# A minibinder against a tapeworm LicD domain protein

The target was the LicD/FKTN/FKRP nucleotidyltransferase domain-containing protein of Dibothriocephalus latus, possibly represented here by a single domain.

Target sequence: MGAPGTNQMPWEPQHSARQMRTQWQLFSIFEDVMEELHLSDKWMIWGGSLVGSFRHHDNIPWDDDLDILVDSKVRRKLWRKMRKLAPEIIIRANGRRDKIHAKLIEPSNTLRDVEGSRQLHPYGYGWPFLDIGYYSTNATHLQELA

Starting minibinder, 80 residues: HSSERVYEAFERVTVDFDKDDDEFERRRKIYLFVRFLLFQFRRKFGATGVAIKMQRISENEVRVTLFGGNVIVTVELELR

The two are predicted to dock like this:
Amino acid sequence: MGAPGTNQMPWEPQHSARQMRTQWQLFSIFEDVMEELHLSDKWMIWGGSLVGSFRHHDNIPWDDDLDILVDSKVRRKLWRKMRKLAPEIIIRANGRRDKIHAKLIEPSNTLRDVEGSRQLHPYGYGWPFLDIGYYSTNATHLQELA
Amino acid sequence: HSSERVYEAFERVTVDFDKDDDEFERRRKIYLFVRFLLFQFRRKFGATGVAIKMQRISENEVRVTLFGGNVIVTVELELR
């Protein structure tokens, strides 16, 4: 199988074993960071399938269509902590989202099944990544939760 | 239309780990279980958008709350 970003047949597995491990490690680290910052109540997982978004720009195959949404008011705290984790964990801004990815795989390593993230030239960040969206409290959000 | 009514449910579930699972594998299993809960929630209640809150209660307990439409389901995971 080719490197990330190489299309495969839709019915084939999209992640290698180490790519999947990298994805789960990113989520685990994010969860630990938010807990350490006492911000466990400031994020949620969003499973929206009908929301029109630019997820097609990040059309990288993985098993999961779950998004992470973080309270926009705590973005600066998240960034301050995440920057200290470089280069093992890297956070990059991309549009209205942030991408958290693992240590970049050296370009000379062309193996598909390797831990870490591979730089995606068009986007300025690596894959696998954790996609972080932001929300703000508003009347609609309060009505849905109350 | 009719007034909205909030349906709430609470469940407690045990998640068993293998003796050889390291911290990475344990967290992966929890996340996969949350994904399974999302799938069941969508099938049972038909919600198109679902918010999921995860809260670590203790070393061995995680509370997962799913919100969709007028439904709120709280699942407390006992980790063993």

All structures and outcomes below came from computation, not from measurement.

The site combined a helix and a strand. Along the target's helix, binder F24, R28, Y31 and L32 gathered around target W24, while binder R27 formed a salt bridge with target D32. Along the target's strand, binder V50 and I52, in the binder's second strand, made backbone hydrogen bonds with target G47 and I45. Farther along the binder's first helix, R35, L38 and R42 reached target D63, L66 and G47, respectively. A script chose the mutations, and each variant was built on the best design so far and compared with it.

## 1. V50L

When V50L was introduced into the starting design, predicted binding declined. Binder V50 had paired its backbone with target G47, but the variant could not be placed reliably on the target. Leucine is longer and lacks the beta branching that suits valine to a strand, either of which may have disturbed the pairing.

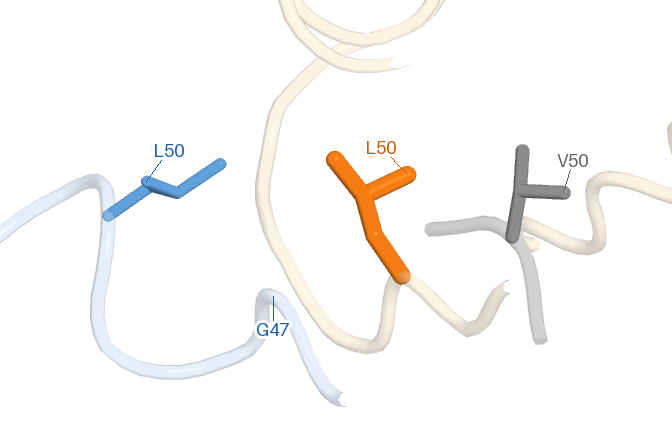
V50L beside target G47 and L50, with the old side chain in gray, the new one in orange and target residues in blue. The close-ups each come from a single predicted structure, whose polar contacts are dashed; the text follows the consensus of the predictions, so the two can differ.

## 2. F24H and G49M

Grafting F24H and G49M onto the starting design loosened its modelled grip. Binder F24 had rested against target R21, W24 and Q25, whereas the binder's loop residue G49 only grazed target W46, G47 and G48. No dependable pose emerged. A more polar ring or a less flexible loop could each have been responsible.

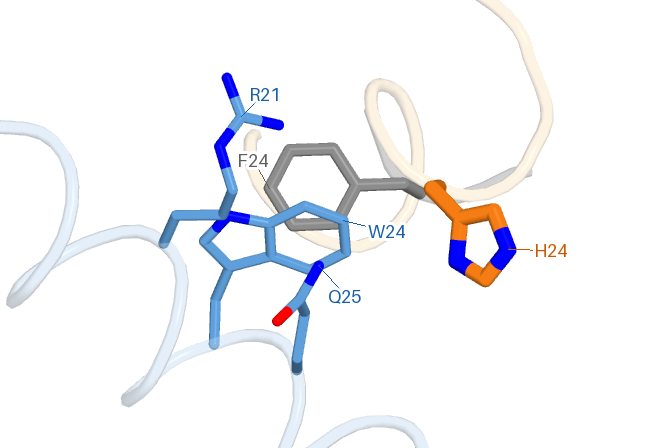
F24H with target R21, W24 and Q25.

## 3. I52L

Predicted affinity for the I52L variant went down. Binder I52 had met target I45 through both its backbone and its side chain. Leucine has the same size but branches farther from the backbone. With the variant's placement uncertain, the contacts did not explain the loss, and the starting design was kept.

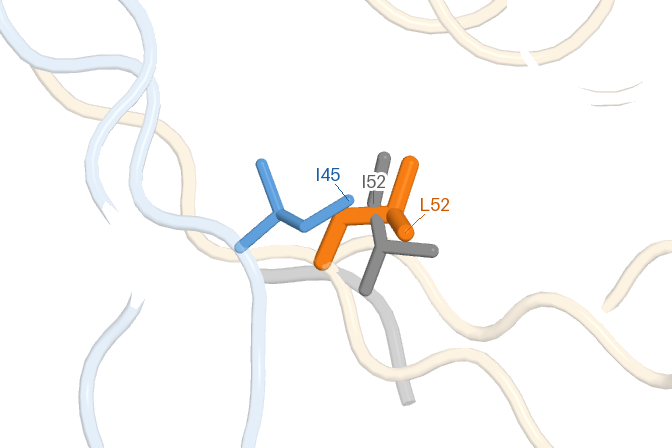
I52L beside target I45.

## 4. R28Q

The verdict on R28Q was predicted binding about the same as before. Binder R28 had lain against the indole ring of target W24. Whether the shorter, neutral glutamine did likewise was unclear, since the variant had no trustworthy pose. The mutation was not carried forward.

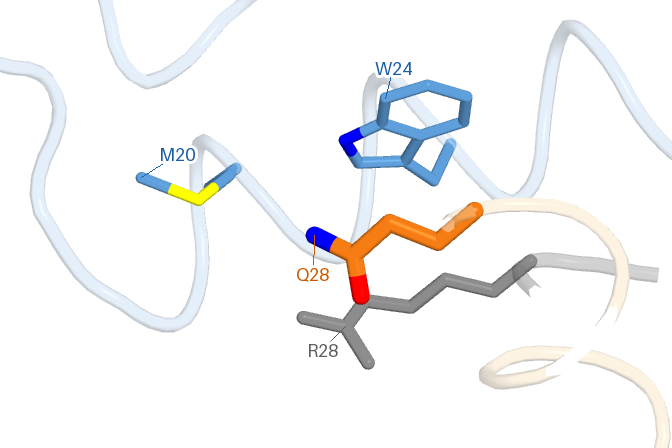
R28Q with target M20 and W24.

## 5. R42F and A51S

R42F and A51S in the binder were expected to lower affinity. Binder R42 had touched target G47 and hydrogen-bonded to its backbone, while binder A51 sat against target W46. The new complex was too uncertain to read. A phenylalanine side chain cannot make that hydrogen bond, and serine brings a hydroxyl to a nonpolar contact, so either might have contributed.

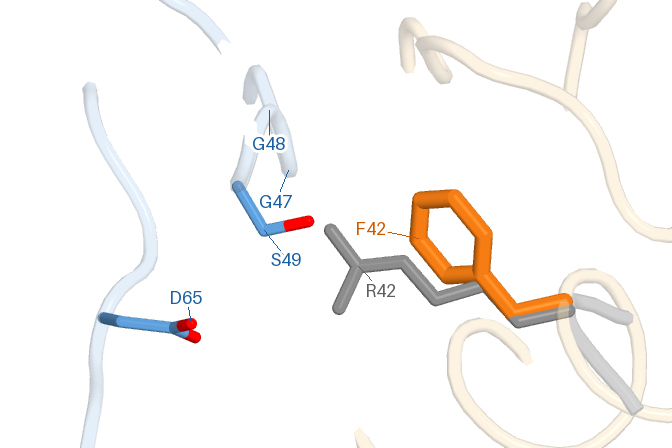
R42F, laid onto the earlier design's pose, with target G47, G48, S49 and D65.

## 6. F24D and I52F

When F24D and I52F entered the starting design, computed binding declined. They altered both halves of the interface, and no reliable pose remained. Aspartate replaced the binder's aromatic contact with target R21, W24 and Q25 by a small charged group, while phenylalanine may have been too bulky beside target I45. Their effects could not be separated.

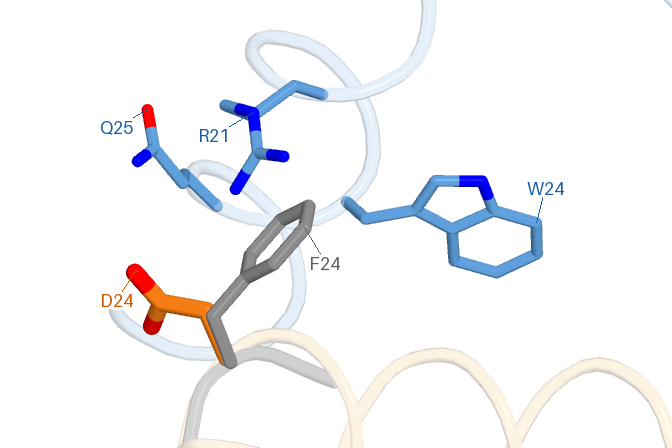
F24D, superimposed on the earlier design's pose, with target R21, W24 and Q25.

## 7. K53R

Grafting K53R onto the starting design left its predicted grip essentially unchanged. Binder K53, in the second strand, had hydrogen-bonded to the backbone of target D41 and leaned on target M44; arginine only brushed these residues and target W43. Elsewhere, binder R35 gained contact with target L66, and binder R42 lost its packing against target G47. These shifts may have offset one another, and lysine stayed.

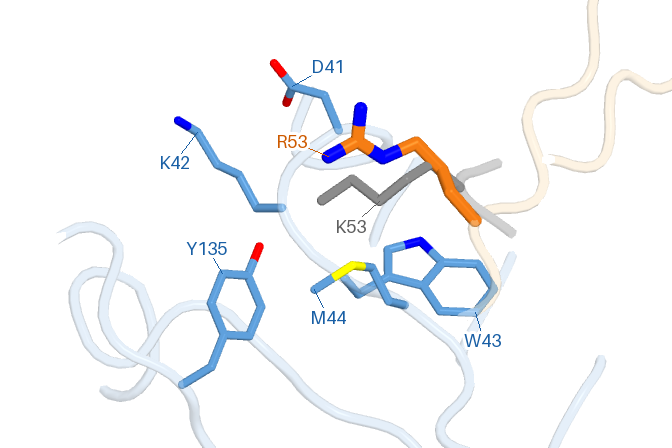
K53R with target D41, K42, W43, M44 and Y135.

## 8. R42I and V50F

Predicted affinity for the variant with R42I and V50F fell. Both original binder residues had hydrogen-bonded to target G47, one from the helix and one from the strand, and the variant found no convincing placement. Losing the arginine's polar end or crowding the strand with a ring were both plausible causes.

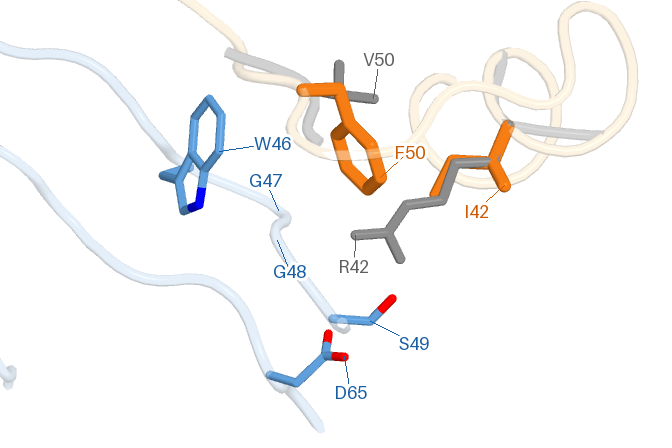
R42I and V50F, laid onto the earlier design's pose, with target W46, G47, G48, S49 and D65.

## 9. G49D

For G49D, the bottom line was little change in predicted binding. Binder G49 lay in a loop at the fringe of target W46, G47 and G48, so it had few contacts to lose. The aspartate's position was uncertain, however, making this weak evidence that a charge fitted there. Glycine was retained.

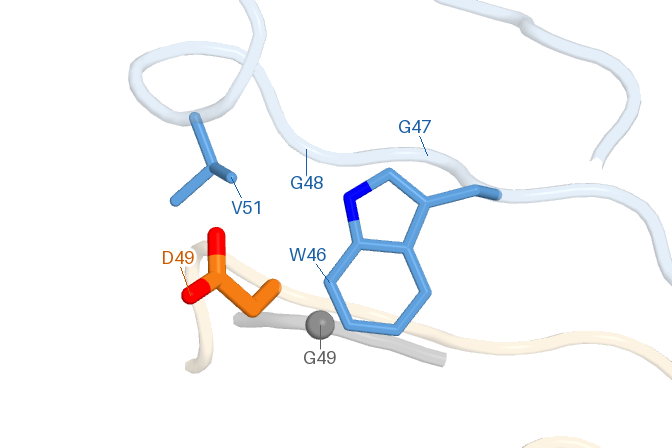
G49D with target W46, G47, G48 and V51.

## 10. L38G and F67R

L38G and F67R in the binder were expected to reduce affinity. Binder L38 had made a hydrophobic contact with target L66, while binder F67, in the third strand, scarcely reached target L145. The variant lacked a dependable pose. Glycine removes a side chain and tends to destabilize helices, which offered one explanation, but the new arginine could also have mattered.

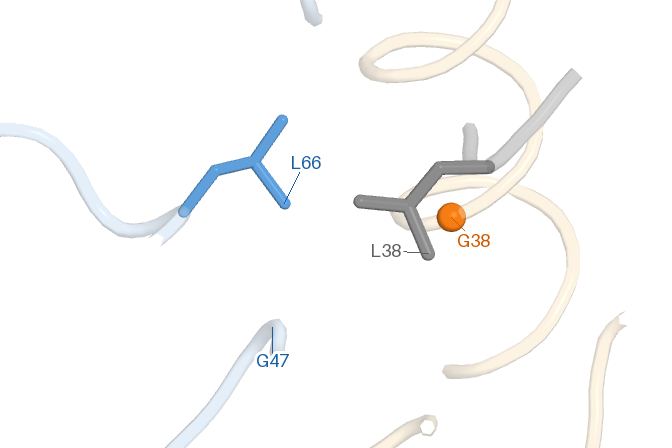
L38G with target G47 and L66.

## 11. L38K and K53A

When L38K and K53A were introduced, modelled binding weakened and the binder's placement became uncertain. The first put a charge where leucine had met target L66. The second removed the long side chain that had reached target D41 and M44. Either could have been costly, and the starting design remained the best so far.

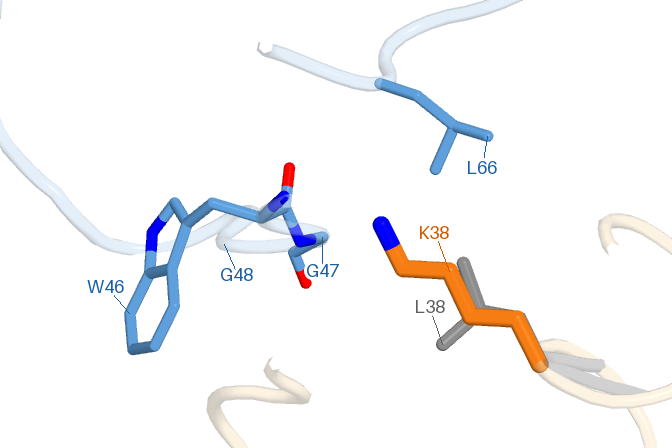
L38K, superimposed on the earlier design's pose, with target W46, G47, G48 and L66.

## 12. R28L

Grafting R28L onto the starting design left its computed grip about the same. Leucine lay against target W24 as arginine had, suggesting that this contact did not require a charge. Binder R35 gained target L66, binder L32 lost target W24, and binder K53 moved its packing from target M44 to D41. The mutation was not kept.

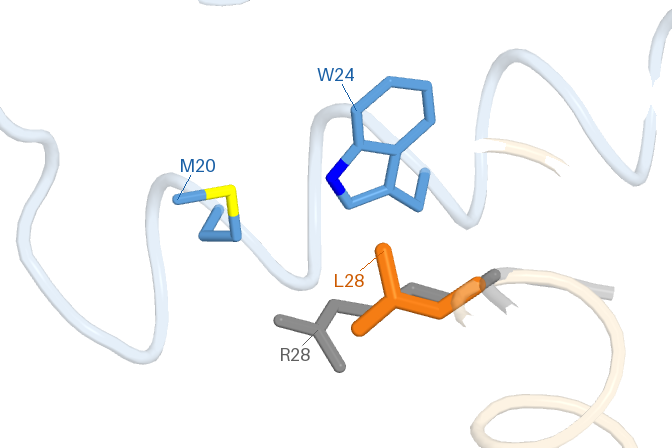
R28L with target M20 and W24.

## 13. V34Q

Predicted affinity for the V34Q variant dropped. Binder V34, in the first helix, had only skimmed target I45, and the variant gave no reliable pose, so the contacts explained little. A longer, polar side chain may have fitted poorly in nonpolar surroundings.

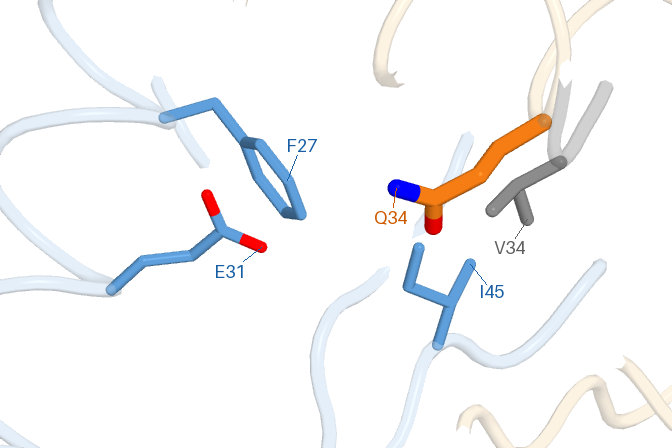
V34Q with target F27, E31 and I45.

## 14. R35M and R42Q

The verdict on R35M with R42Q was improved predicted binding. Binder R35 had lain against target D63; methionine instead met target L66, a natural partner for a flexible hydrophobic chain. Binder Q42 gave up arginine's hydrogen bond to target G47 and only grazed target G47, G48 and S49, while binder Y31 gained contact with target S28. Better nonpolar packing was a plausible cause, although neither mutation was tested alone. This variant became the best design so far.

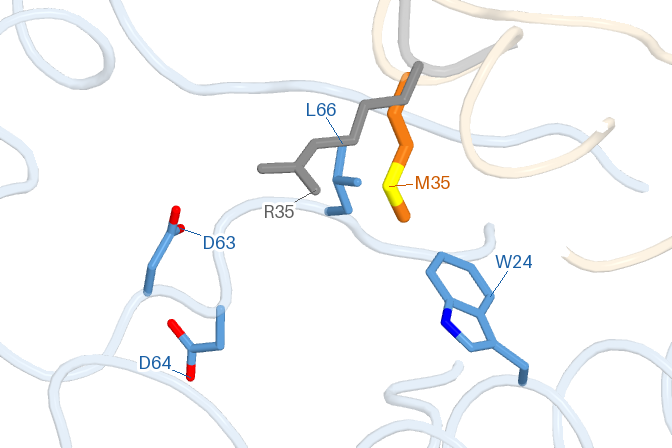
R35M with target W24, D63, D64 and L66.

## 15. R28K and R43E

R28K and R43E in that binder were expected to raise affinity. Binder K28 kept the contact with target W24, and position 43, also in the first helix, had no consistent target partner before or after. The contacts therefore did not account for the gain, though the altered charge balance might have helped. Both mutations were carried forward.

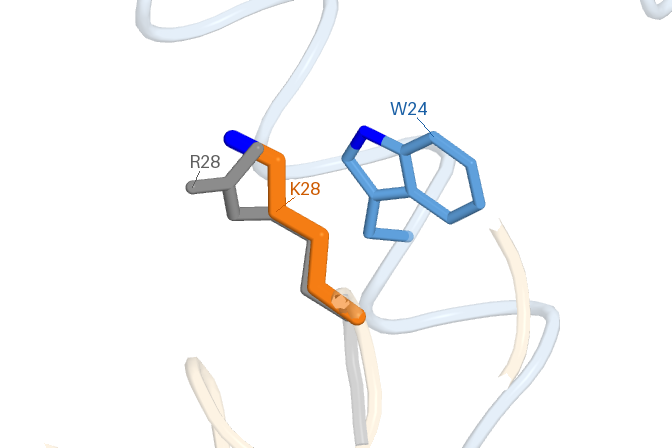
R28K beside target W24.

## 16. F39W

When F39W was introduced into the best design so far, predicted binding held roughly steady. Binder F39, in the first helix, had made no lasting contact, whereas the larger tryptophan reached target F54. The added contact brought no clear benefit, and phenylalanine stayed.

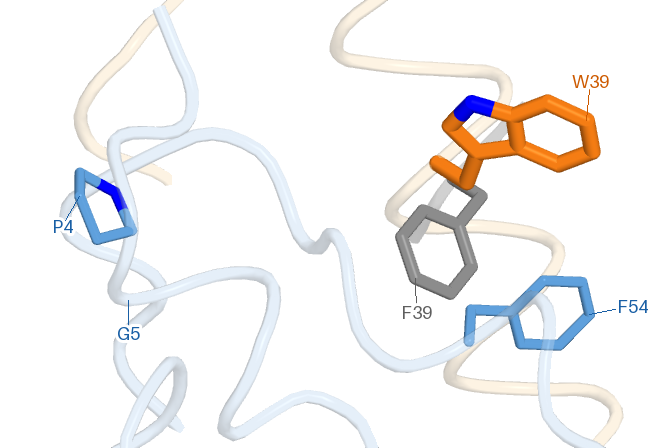
F39W with target P4, G5 and F54.

## 17. R27A and I52V

Grafting R27A and I52V onto the best design so far greatly loosened its predicted grip. Binder R27 had formed salt bridges with target E31 and D32, besides touching target S28 and hydrogen-bonding to its backbone. Alanine could supply none of those polar interactions, and valine shortened the side chain facing target I45. No credible pose survived. Losing the arginine was a likely cause, but its share could not be isolated, and both mutations were discarded.

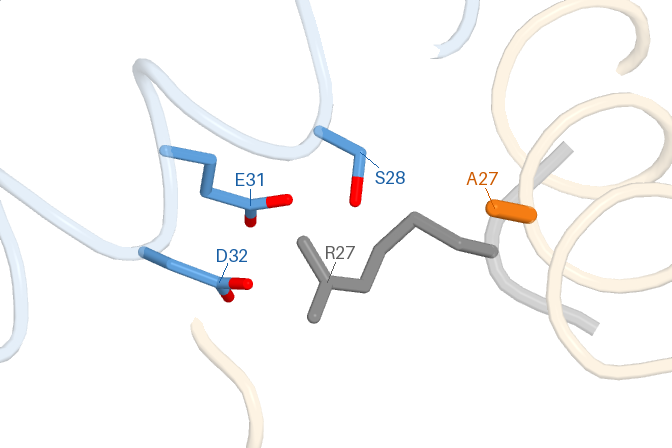
R27A with target S28, E31 and D32.

## 18. M54Y

Predicted affinity for the M54Y variant went up. Binder M54, in the second strand, had only brushed target E31, S40, W43 and I45; tyrosine settled against E31 and W43, probably helped by its broad, rigid ring. The pose also shifted. Binder R56 gained a salt bridge with target D32 and contact with target E35, binder M35 reached target P61, and binder R27 lost its packing against target S28. The benefit may thus have extended beyond the ring itself. M54Y was kept.

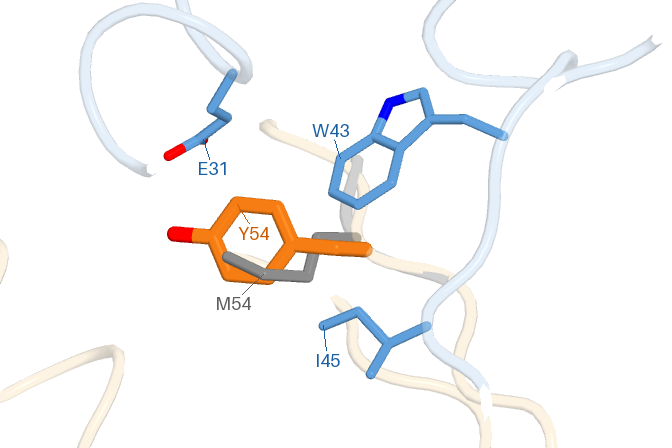
M54Y with target E31, W43 and I45.

## 19. I52L

The bottom line on I52L this time was improved predicted binding, and it was retained. Leucine preserved both the backbone hydrogen bond and the side-chain contact with target I45, while binder V50 gained packing against target G47. The same mutation had been unfavorable in the starting design. The intervening mutations, perhaps through the shift in pose, had apparently changed which shape fitted best.

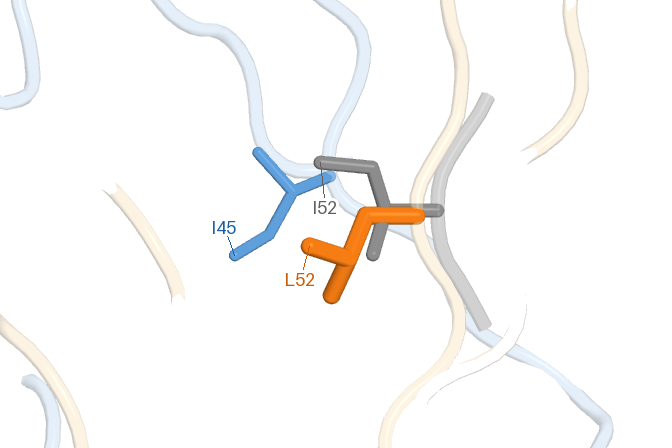
I52L with target I45.

## The final design

The best design overall carried R28K, R35M, R42Q, R43E, I52L and M54Y. Its predicted binding was far better than that of the starting design, and its interface was modelled with confidence.

Final sequence: HSSERVYEAFERVTVDFDKDDDEFERRKKIYLFVMFLLFQFQEKFGATGVALKYQRISENEVRVTLFGGNVIVTVELELR

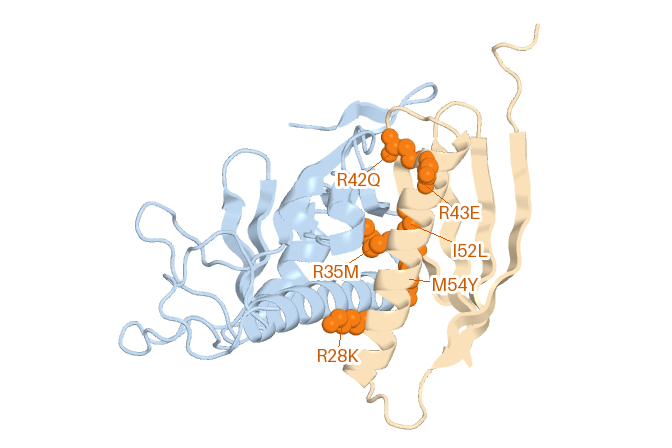
The whole final complex, with the target in pale blue, the binder in pale orange and side chains that differ from the start as orange spheres.

## What this target wants from a binder

The predictions favored a binder helix that covered target W24 and complemented the nearby acidic residues. Aromatic binder F24 and Y31, with K28 and L32, surrounded the tryptophan, and position 28 accepted several side chains. Binder R27 and R56 supplied positive charge to target E31 and D32. Farther along the helix, the favored pair was methionine at 35 and glutamine at 42. In the final model, binder M35 met target I45 and W62, while binder F39 and Q42 met target L50.

They also favored backbone pairing from binder T48, V50 and L52 to target S49, G47 and I45, with binder A51 against target W46, a long basic residue at 53 near target D41, and tyrosine at 54 against target E31 and W43. Valine was preferred to leucine at binder position 50, whereas the choice between isoleucine and leucine at 52 depended on the rest of the design.

The predictions argued against glutamine at binder position 34. Less certainly, because these mutations came in pairs, they disfavored polar replacements at 24, loss of the arginine at 27, glycine or lysine at 38, hydrophobic residues at 42, and phenylalanine at 50 or 52.